# Tuning a nanobody against a DUF596 protein

Our target is a DUF596 domain-containing protein from Archangiaceae.

Target sequence: MNIDKALEDARTSWVKAGADSDIGLWWIADDVRQLKPDASEEEIRRETLRALQPLLSQGLLRAVNLLPGGAYHPWEGSVDEQLARIDSEWARLGRAPDLGDIVWFIGPESQERGRPSSR

Starting nanobody, numbered sequentially along its chain: QVQLVETGGGLVQPGGSLRLSCTASGFTISEYSMNWVRQAPGKGLEWLSRISSDGGWTKYADSVKGRFTISRDNAKNTLYLQMNSLQPDDTAVYFCARGGLLLLILGGPQDSWGQGTQVTVSS

Backbone model:
């Protein structure tokens, strides 16, 4: 199995996770790391952003924030601006992203299930 | 209406095993990712594992990877957690929860998790 095929399979699983509910950046980064165990953190970051680009551009995943009161809100800006934000925030961490770091992604079907009330 | 009921907790010696079950009513788990979380005495919630709606993907927290296995039986509307090599630090109330981790971090709606089952690991 080549790396390109394995990355495509992983991307399919991320889309499924977003369709089910949500998926965090930490999950995607960890999957890339498992496929490239000798890569530097900088290389993992670049490969993760490269893998995310088509998913965001095609609308298969949407970047979201957590908001006070339990709601979540889609990120603004172009896909390129969103990827640049992820890149910058990841570099500032100085480590691999953990659960809850930086950004979450949802699919279109998750949005139709509704959002937690902010009340 | 939506209800999750955890069972299978108990007292076990260090190194022992337990299998937790979570039975859902009021919804069909086959449409959702499912999670296990725990809360140790005096501590916050700790996410342990997630399984995709069809069981095709799982993810584990580092603290339980290799020792715990999440699984589901969609025909029985039931989620499982096989816990091996239990240690005193695993003592907690264990909860199942439907949906994604974003909702779990926010606390989620009241019906997104059950009342829990106590696991106590003691010599």
């Amino acid at each position: 199995m080549n790396i390109d095929k394995a990355l495509e399979d992983a991307r399919t699983s991320w889309v499924k996770a977003g369709a089910d509910s949500d998926i965090g950046l930490w999950w995607i980064a960890d999957d890339v790391r498992q496929l490239k165990p000798d890569a530097s953190e900088e290389e993992i970051r670049r490969e993760t952003l490269r893998a995310l680009q088509p998913l965001l551009s095609q609308g298969l995943l949407r970047a979201v924030n957590l908001l006070p009161g339990g709601a979540y809100h889609p990120w603004e800006g172009s896909v390129d601006e969103q990827l640049a934000r992820i890149d910058s925030e990841w570099a500032r961490l100085g480590r691999a992203p953990d659960l809850g770091d930086i950004v979450w992604f949802i699919g279109p079907e998750s949005q139709e299930r509704g959002r937690p009330s902010s009340r | 209406q939506v209800q999750l009921v955890e069972t299978g907790g108990g007292l076990v010696q260090p190194g022992g095993s337990l299998r937790l079950s979570c039975t859902a009513s009021g919804f069909t788990i086959s449409e959702y990712s499912m999670n296990w979380v725990r809360q140790a005495p005096g501590k916050g919630l700790e996410w342990l594992s997630r399984i995709s709606s069809d069981g095709g993907w799982t993810k584990y927290a580092d603290s339980v990877k290799g020792r715990f296995t999440i699984s589901r039986d969609n025909a029985k509307n039931t989620l499982y957690l096989q816990m091996n090599s239990l240690q005193p630090d695993d003592t907690a109330v264990y909860f199942c929860a439907r949906g994604g981790l974003l909702l779990l971090i926010l606390g989620g709606p009241q019906d997104s998790w059950g009342q829990g089952t106590q696991v106590t690991v003691s010599s």

Every structure and binding effect we discuss comes from calculation rather than experiment.

## 1. Lys59Ser and Leu102Ile

We begin with two swaps in the binder, Lys59Ser and Leu102Ile, and predicted affinity decreases sharply. In the starting design, our baseline, CDR2's Lys59 lies against target Trp26 and Trp27 and forms salt bridges with Asp30 and Asp31. CDR3's Leu102 touches target Leu66 and Trp104, while its backbone hydrogen-bonds to Asp22.

The variant yields no reliable pose. Serine may be too short, or isoleucine's branching may disturb the loop. We keep neither.

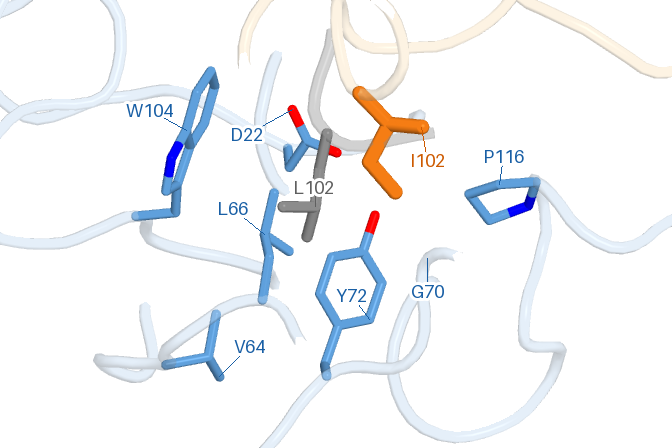
Leu102Ile near target Asp22, Leu66 and Trp104, with the old side chain gray, the new one orange and target residues blue. Throughout, dashed lines are the polar contacts of just the one model drawn; the discussion ignores those that don't recur across predictions.

## 2. Ser53Lys and Leu104Asp

Next come Ser53Lys and Leu104Asp, a pair the calculation favors. In CDR3, Leu104 has no lasting partner, whereas aspartate rests against target Pro68 and hydrogen-bonds to the Gly69 backbone. A short carboxylate plausibly suits this spot because it can accept a bond from a backbone amide.

In CDR2, Lys53 gives up serine's bond to target Lys16 but stays on Asp20, despite the positive Arg113 nearby. The pose also shifts, and we cannot divide the credit. Both swaps enter the baseline.

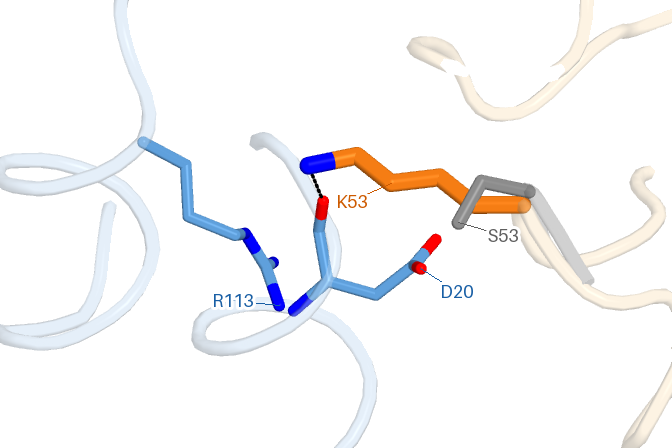
Ser53Lys beside target Asp20 and Arg113, with the old binder laid onto the new pose.

## 3. Lys53Arg and Asp104Ile

At the same positions, Lys53Arg with Asp104Ile is strongly disfavored by the calculation. Arginine gains a salt bridge to target Asp20 but remains near Arg113. Isoleucine, whose side chain cannot hydrogen-bond, loses target Pro68 and Gly69, and the pose moves again. The new bridge apparently cannot compensate, so the baseline stands.

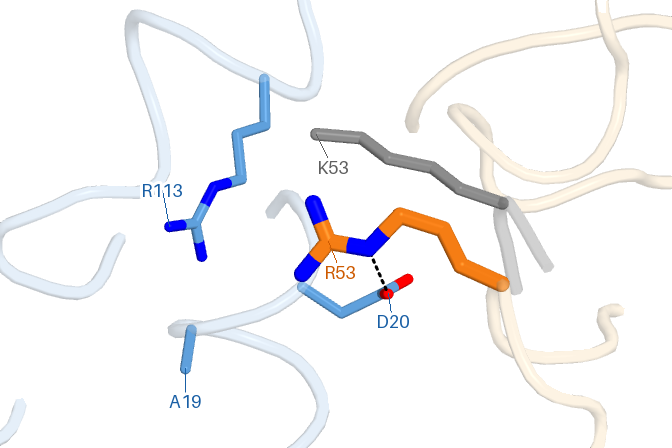
Lys53Arg with target Ala19, Asp20 and Arg113.

## 4. Ser33Gly and Lys59Trp

With Ser33Gly and Lys59Trp, predicted affinity increases. Tryptophan surrenders lysine's salt bridge to target Asp31, but keeps Trp27, spreads across Lys16 and Ala17, and hydrogen-bonds to Ser13. A broad ring carrying one donor seems well matched to this helical surface.

In CDR1, glycine loses serine's hydrogen bond to target Ser21 and only grazes Asp20. The tryptophan is the more obvious explanation, though it isn't tested alone. We carry both forward.

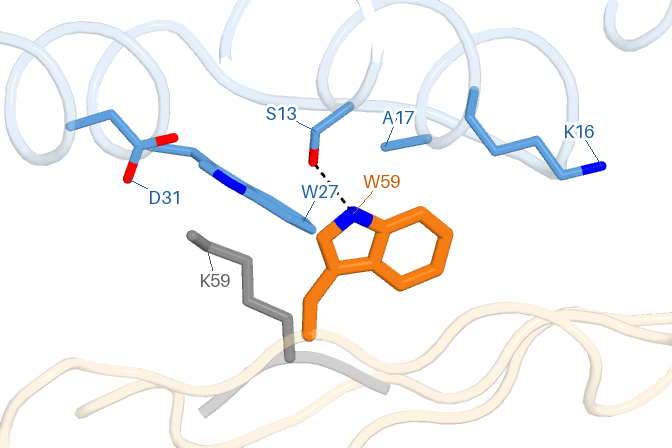
Lys59Trp among target Ser13, Lys16, Ala17, Trp27 and Asp31.

## 5. Gly56Asp and Pro109Val

Now take Gly56Asp and Pro109Val: this variant is favored by the calculation. CDR2's Gly56 has no consistent contact, while aspartate forms a salt bridge with target Lys16. Position 109 in CDR3 has no steady partner before or after, so contacts don't explain any contribution from valine. Both swaps join the baseline.

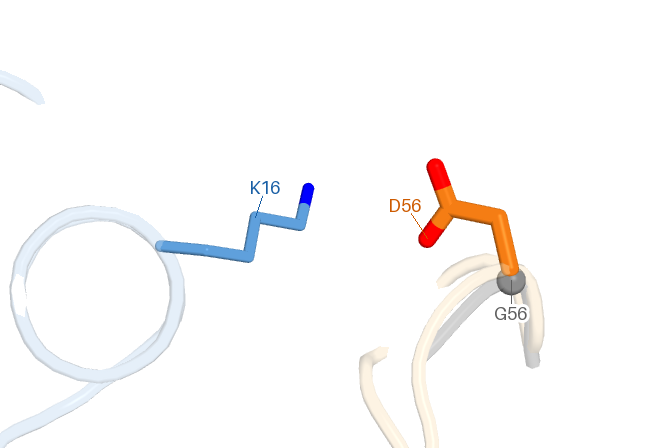
Gly56Asp beside target Lys16.

## 6. Lys53Ser and Asp56Gly

Restoring two original residues, through Lys53Ser and Asp56Gly, leaves predicted affinity essentially unchanged. Serine keeps the backbone hydrogen bond to target Asp20 and adds one through its hydroxyl, while glycine drops the bridge to target Lys16. Either these effects cancel or neither matters much, so we should be wary of crediting that bridge for the previous gain. The baseline retains Lys53 and Asp56.

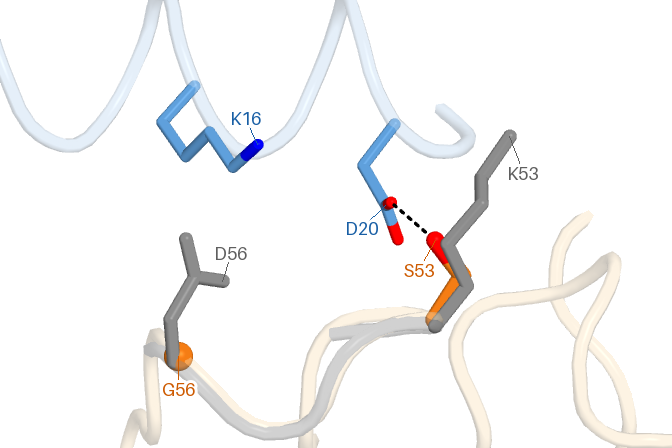
Lys53Ser and Asp56Gly with target Lys16 and Asp20.

## 7. Asp56Trp and Asp104Lys

Asp56Trp together with Asp104Lys brings a large decrease in predicted affinity. The links to target Lys16, Pro68 and Gly69 made by these aspartates disappear, neither replacement finds a stable partner, and the pose shifts. Since we just saw the loss of binder Asp56 tolerated, suspicion falls on position 104, although tryptophan's bulk could also hurt. Neither swap stays.

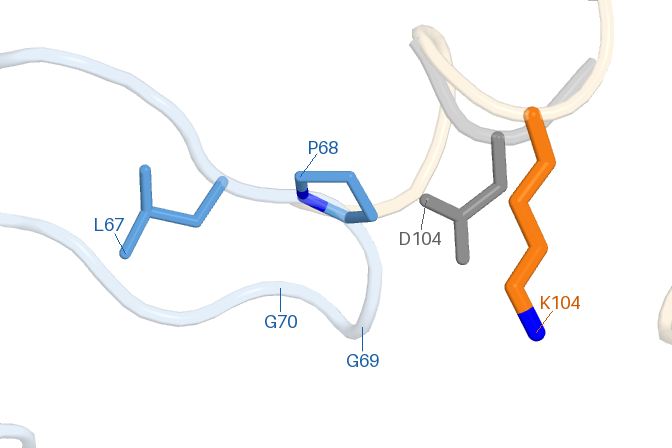
Asp104Lys beside target Leu67 through Gly70.

## 8. Trp59Lys and Asp104Ser

The calculation heavily disfavors Trp59Lys with Asp104Ser. Lysine forms salt bridges to target Asp30 and Asp31 but abandons Ser13, Lys16 and Ala17. Exposed charge pairs compete with water and may be worth less than that packing. Serine only brushes target Pro68 and Gly69, suggesting that polarity alone cannot hold this contact. We keep the baseline.

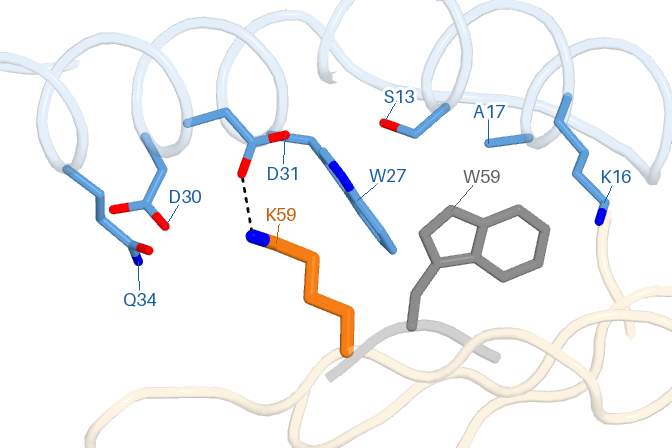
Trp59Lys with target Ser13, Lys16, Ala17, Trp27, Asp30 and Asp31.

## 9. Lys53Arg and Trp59Lys

Combine Lys53Arg with Trp59Lys, and predicted affinity decreases steeply. Arginine bridges to target Asp20 and Glu109, and lysine to target Asp30 and Asp31, so added salt bridges are clearly no guarantee. Binder Asp104 is unchanged here, which points to the missing tryptophan, to repulsion between arginine and target Arg113, or to both. We discard the pair.

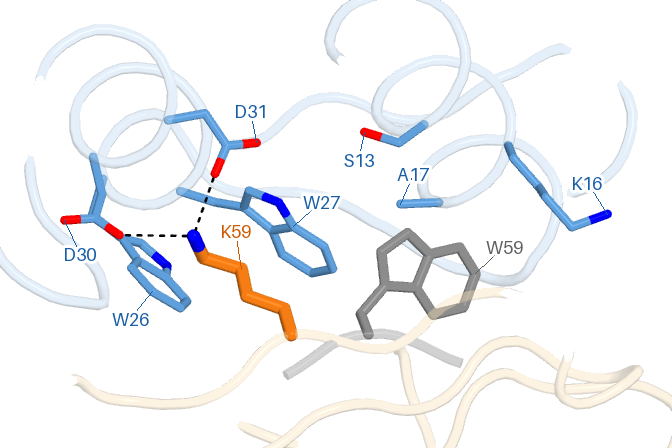
Trp59Lys near target Ser13, Trp26, Trp27, Asp30 and Asp31.

## 10. Trp59Lys and Asp104Pro

Trp59Lys paired with Asp104Pro is strongly disfavored by the calculation. Lysine reaches only target Trp27 and Asp31. Proline skims target Pro68, loses the Gly69 hydrogen bond and may also constrain CDR3. With both patches apparently weakened, the baseline holds.

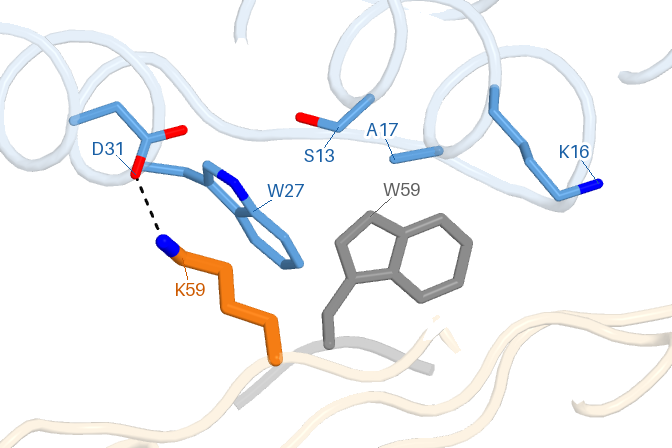
Trp59Lys among target Ser13, Lys16, Ala17, Trp27 and Asp31.

## 11. Glu31Asp and Trp59Lys

For Glu31Asp with Trp59Lys, the decrease in predicted affinity is large. The CDR1 swap preserves charge at a position with only glancing contacts, making this our clearest hint that Trp59 matters. Lysine again trades broad packing for salt bridges.

The neighbors change too: binder Trp47, Trp57 and Asp62 lose target Trp27, Thr12 and Gln34, respectively. Perhaps Trp59 helps seat this whole face of the nanobody. Both swaps are dropped.

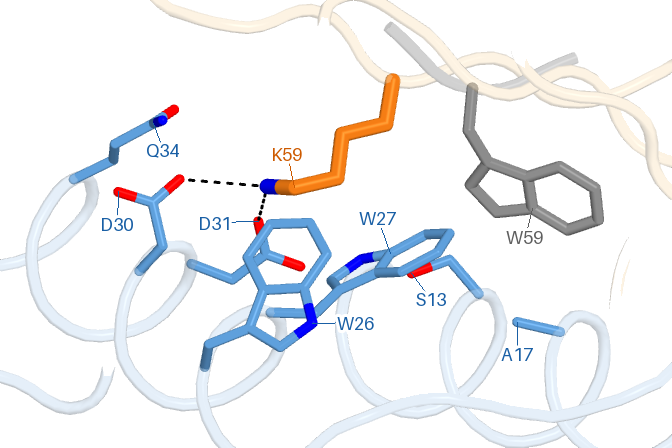
Trp59Lys with target Trp26, Trp27, Asp30, Asp31 and Gln34.

## 12. Trp59Val and Asp104Leu

Two hydrophobic replacements, Trp59Val and Asp104Leu, greatly decrease predicted affinity. No trustworthy pose emerges, so we can reason only from the baseline, which we keep. Valine probably cannot span target Ser13, Lys16, Ala17 and Trp27, and leucine's side chain has no acceptor for the target's Gly69 backbone.

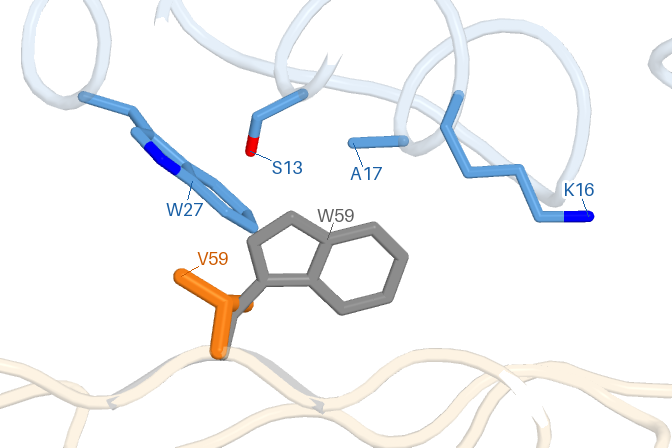
Trp59Val laid onto the earlier design's pose, beside target Ser13, Lys16, Ala17 and Trp27.

## 13. Trp57Ser and Asp104Trp

Here we have Trp57Ser and Asp104Trp, which the calculation disfavors by a wide margin. CDR2's Trp57 covers target Thr12, Ser13 and Lys16, while serine retains only Lys16. The new tryptophan leans on target Gly69 and Gly70 without aspartate's hydrogen bond. Either loss could be responsible, and neither swap is kept.

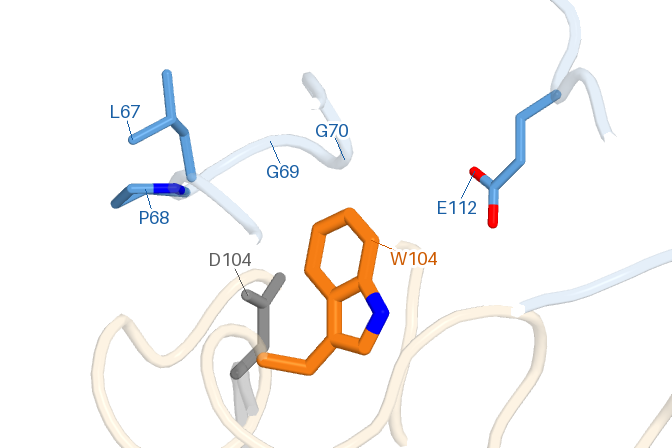
Asp104Trp near target Pro68, Gly69, Gly70 and Glu112.

## 14. Trp59Lys and Asp104Ala

With Trp59Lys and Asp104Ala, predicted affinity decreases markedly. Alanine lacks the carboxylate and holds no target residue. Lysine touches target Trp27 and pairs with Asp31, while neighboring binder Trp57 slips off target Thr12 and Lys16. Once more, the binder's two CDR2 tryptophans appear to work together. The baseline remains.

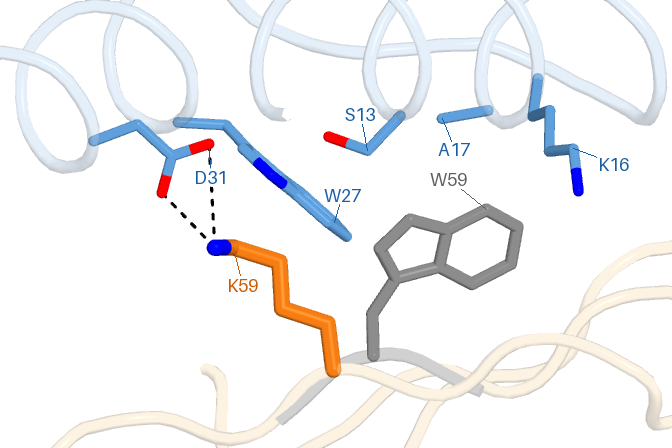
Trp59Lys beside target Lys16, Trp27 and Asp31.

## 15. Glu31Asp and Gly99Tyr

Glu31Asp alongside Gly99Tyr is heavily disfavored by the calculation. The shorter acid loses a faint contact with target Arg113. In CDR3, Gly99 sits lightly by target Ser21 and Asp22, and tyrosine now presses against Ser21. These contacts don't explain so large an effect, though the loop may need glycine's flexibility. We leave both swaps behind.

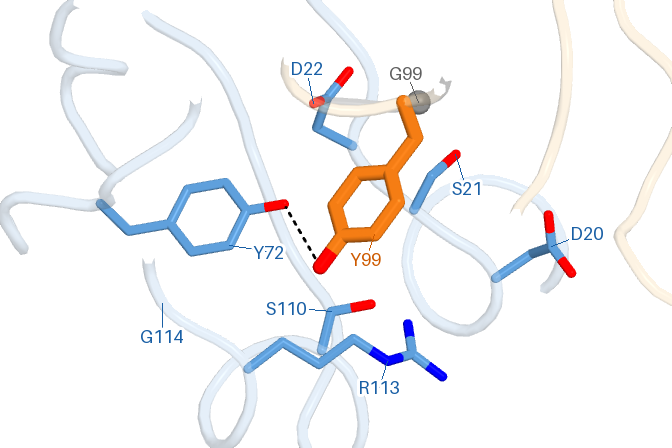
Gly99Tyr near target Asp20, Ser21, Asp22 and Arg113.

## 16. Asp56Tyr and Gly99Tyr

Introduce Asp56Tyr and Gly99Tyr, and predicted affinity decreases sharply. Tyr56 forfeits the bridge to target Lys16. Tyr99 looks well connected, touching target Asp22, Ile23, Trp27 and Trp104 and hydrogen-bonding to the Gly24 backbone.

However, binder Arg50 switches its salt bridge from target Asp22 to Asp20. Both Tyr99 variants fare poorly despite different contacts, which suggests that this position needs a small or flexible residue. Neither swap is adopted.

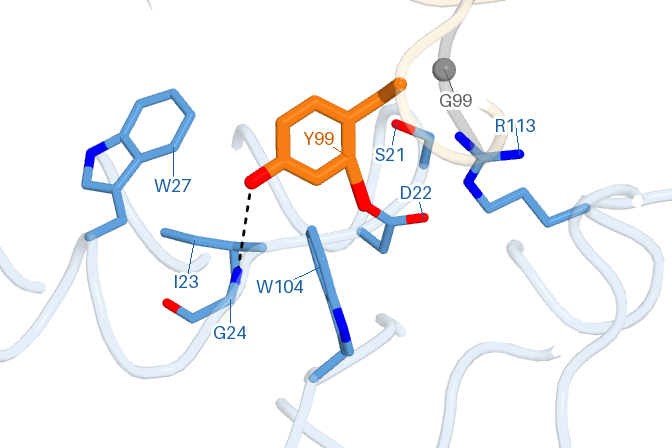
Gly99Tyr among target Asp22, Ile23, Gly24, Trp27 and Trp104.

## What this target wants

Our best design is variant 5, carrying Ser33Gly, Ser53Lys, Gly56Asp, Lys59Trp, Leu104Asp and Pro109Val. Its predicted affinity is far above the start's, and its interface is modelled with confidence.

Final sequence: QVQLVETGGGLVQPGGSLRLSCTASGFTISEYGMNWVRQAPGKGLEWLSRISKDGDWTWYADSVKGRFTISRDNAKNTLYLQMNSLQPDDTAVYFCARGGLLLDILGGVQDSWGQGTQVTVSS

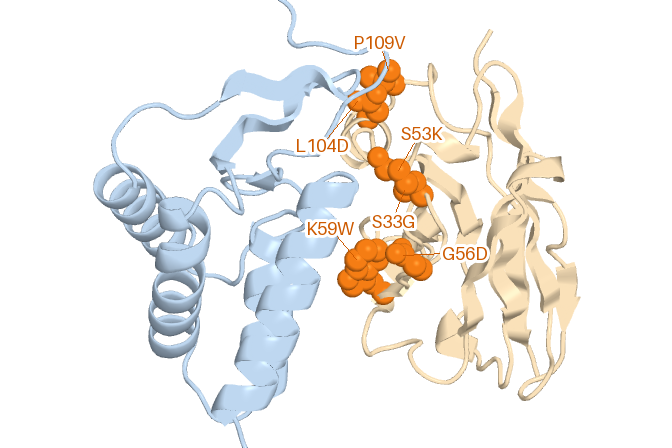
The final complex, with the target pale blue, the binder pale orange and side chains that differ from the start as orange spheres.

Because the swaps come in pairs, our lessons are inferences. In the binder's CDR2, the predictions favor tryptophans at 57 and 59, covering target Thr12, Ser13, Lys16, Ala17 and Trp27. In CDR3, they favor glycine at 99 and aspartate at 104, where a short acceptor meets the target's Gly69 backbone.

Around these, binder Arg50 and the Gly100 backbone hold target Asp22, framework Trp47 meets target Trp26 and Trp27, and the CDR3 leucines cover target Leu66, Leu99 and Trp104. Binder positions 53 and 56 allow some choice, with lysine and aspartate doing about as well as serine and glycine.

The predictions argue against arginine at binder position 53, aromatic bulk at 56 or 99, replacing Asp104, and trading the broad packing of Trp59 for extra salt bridges.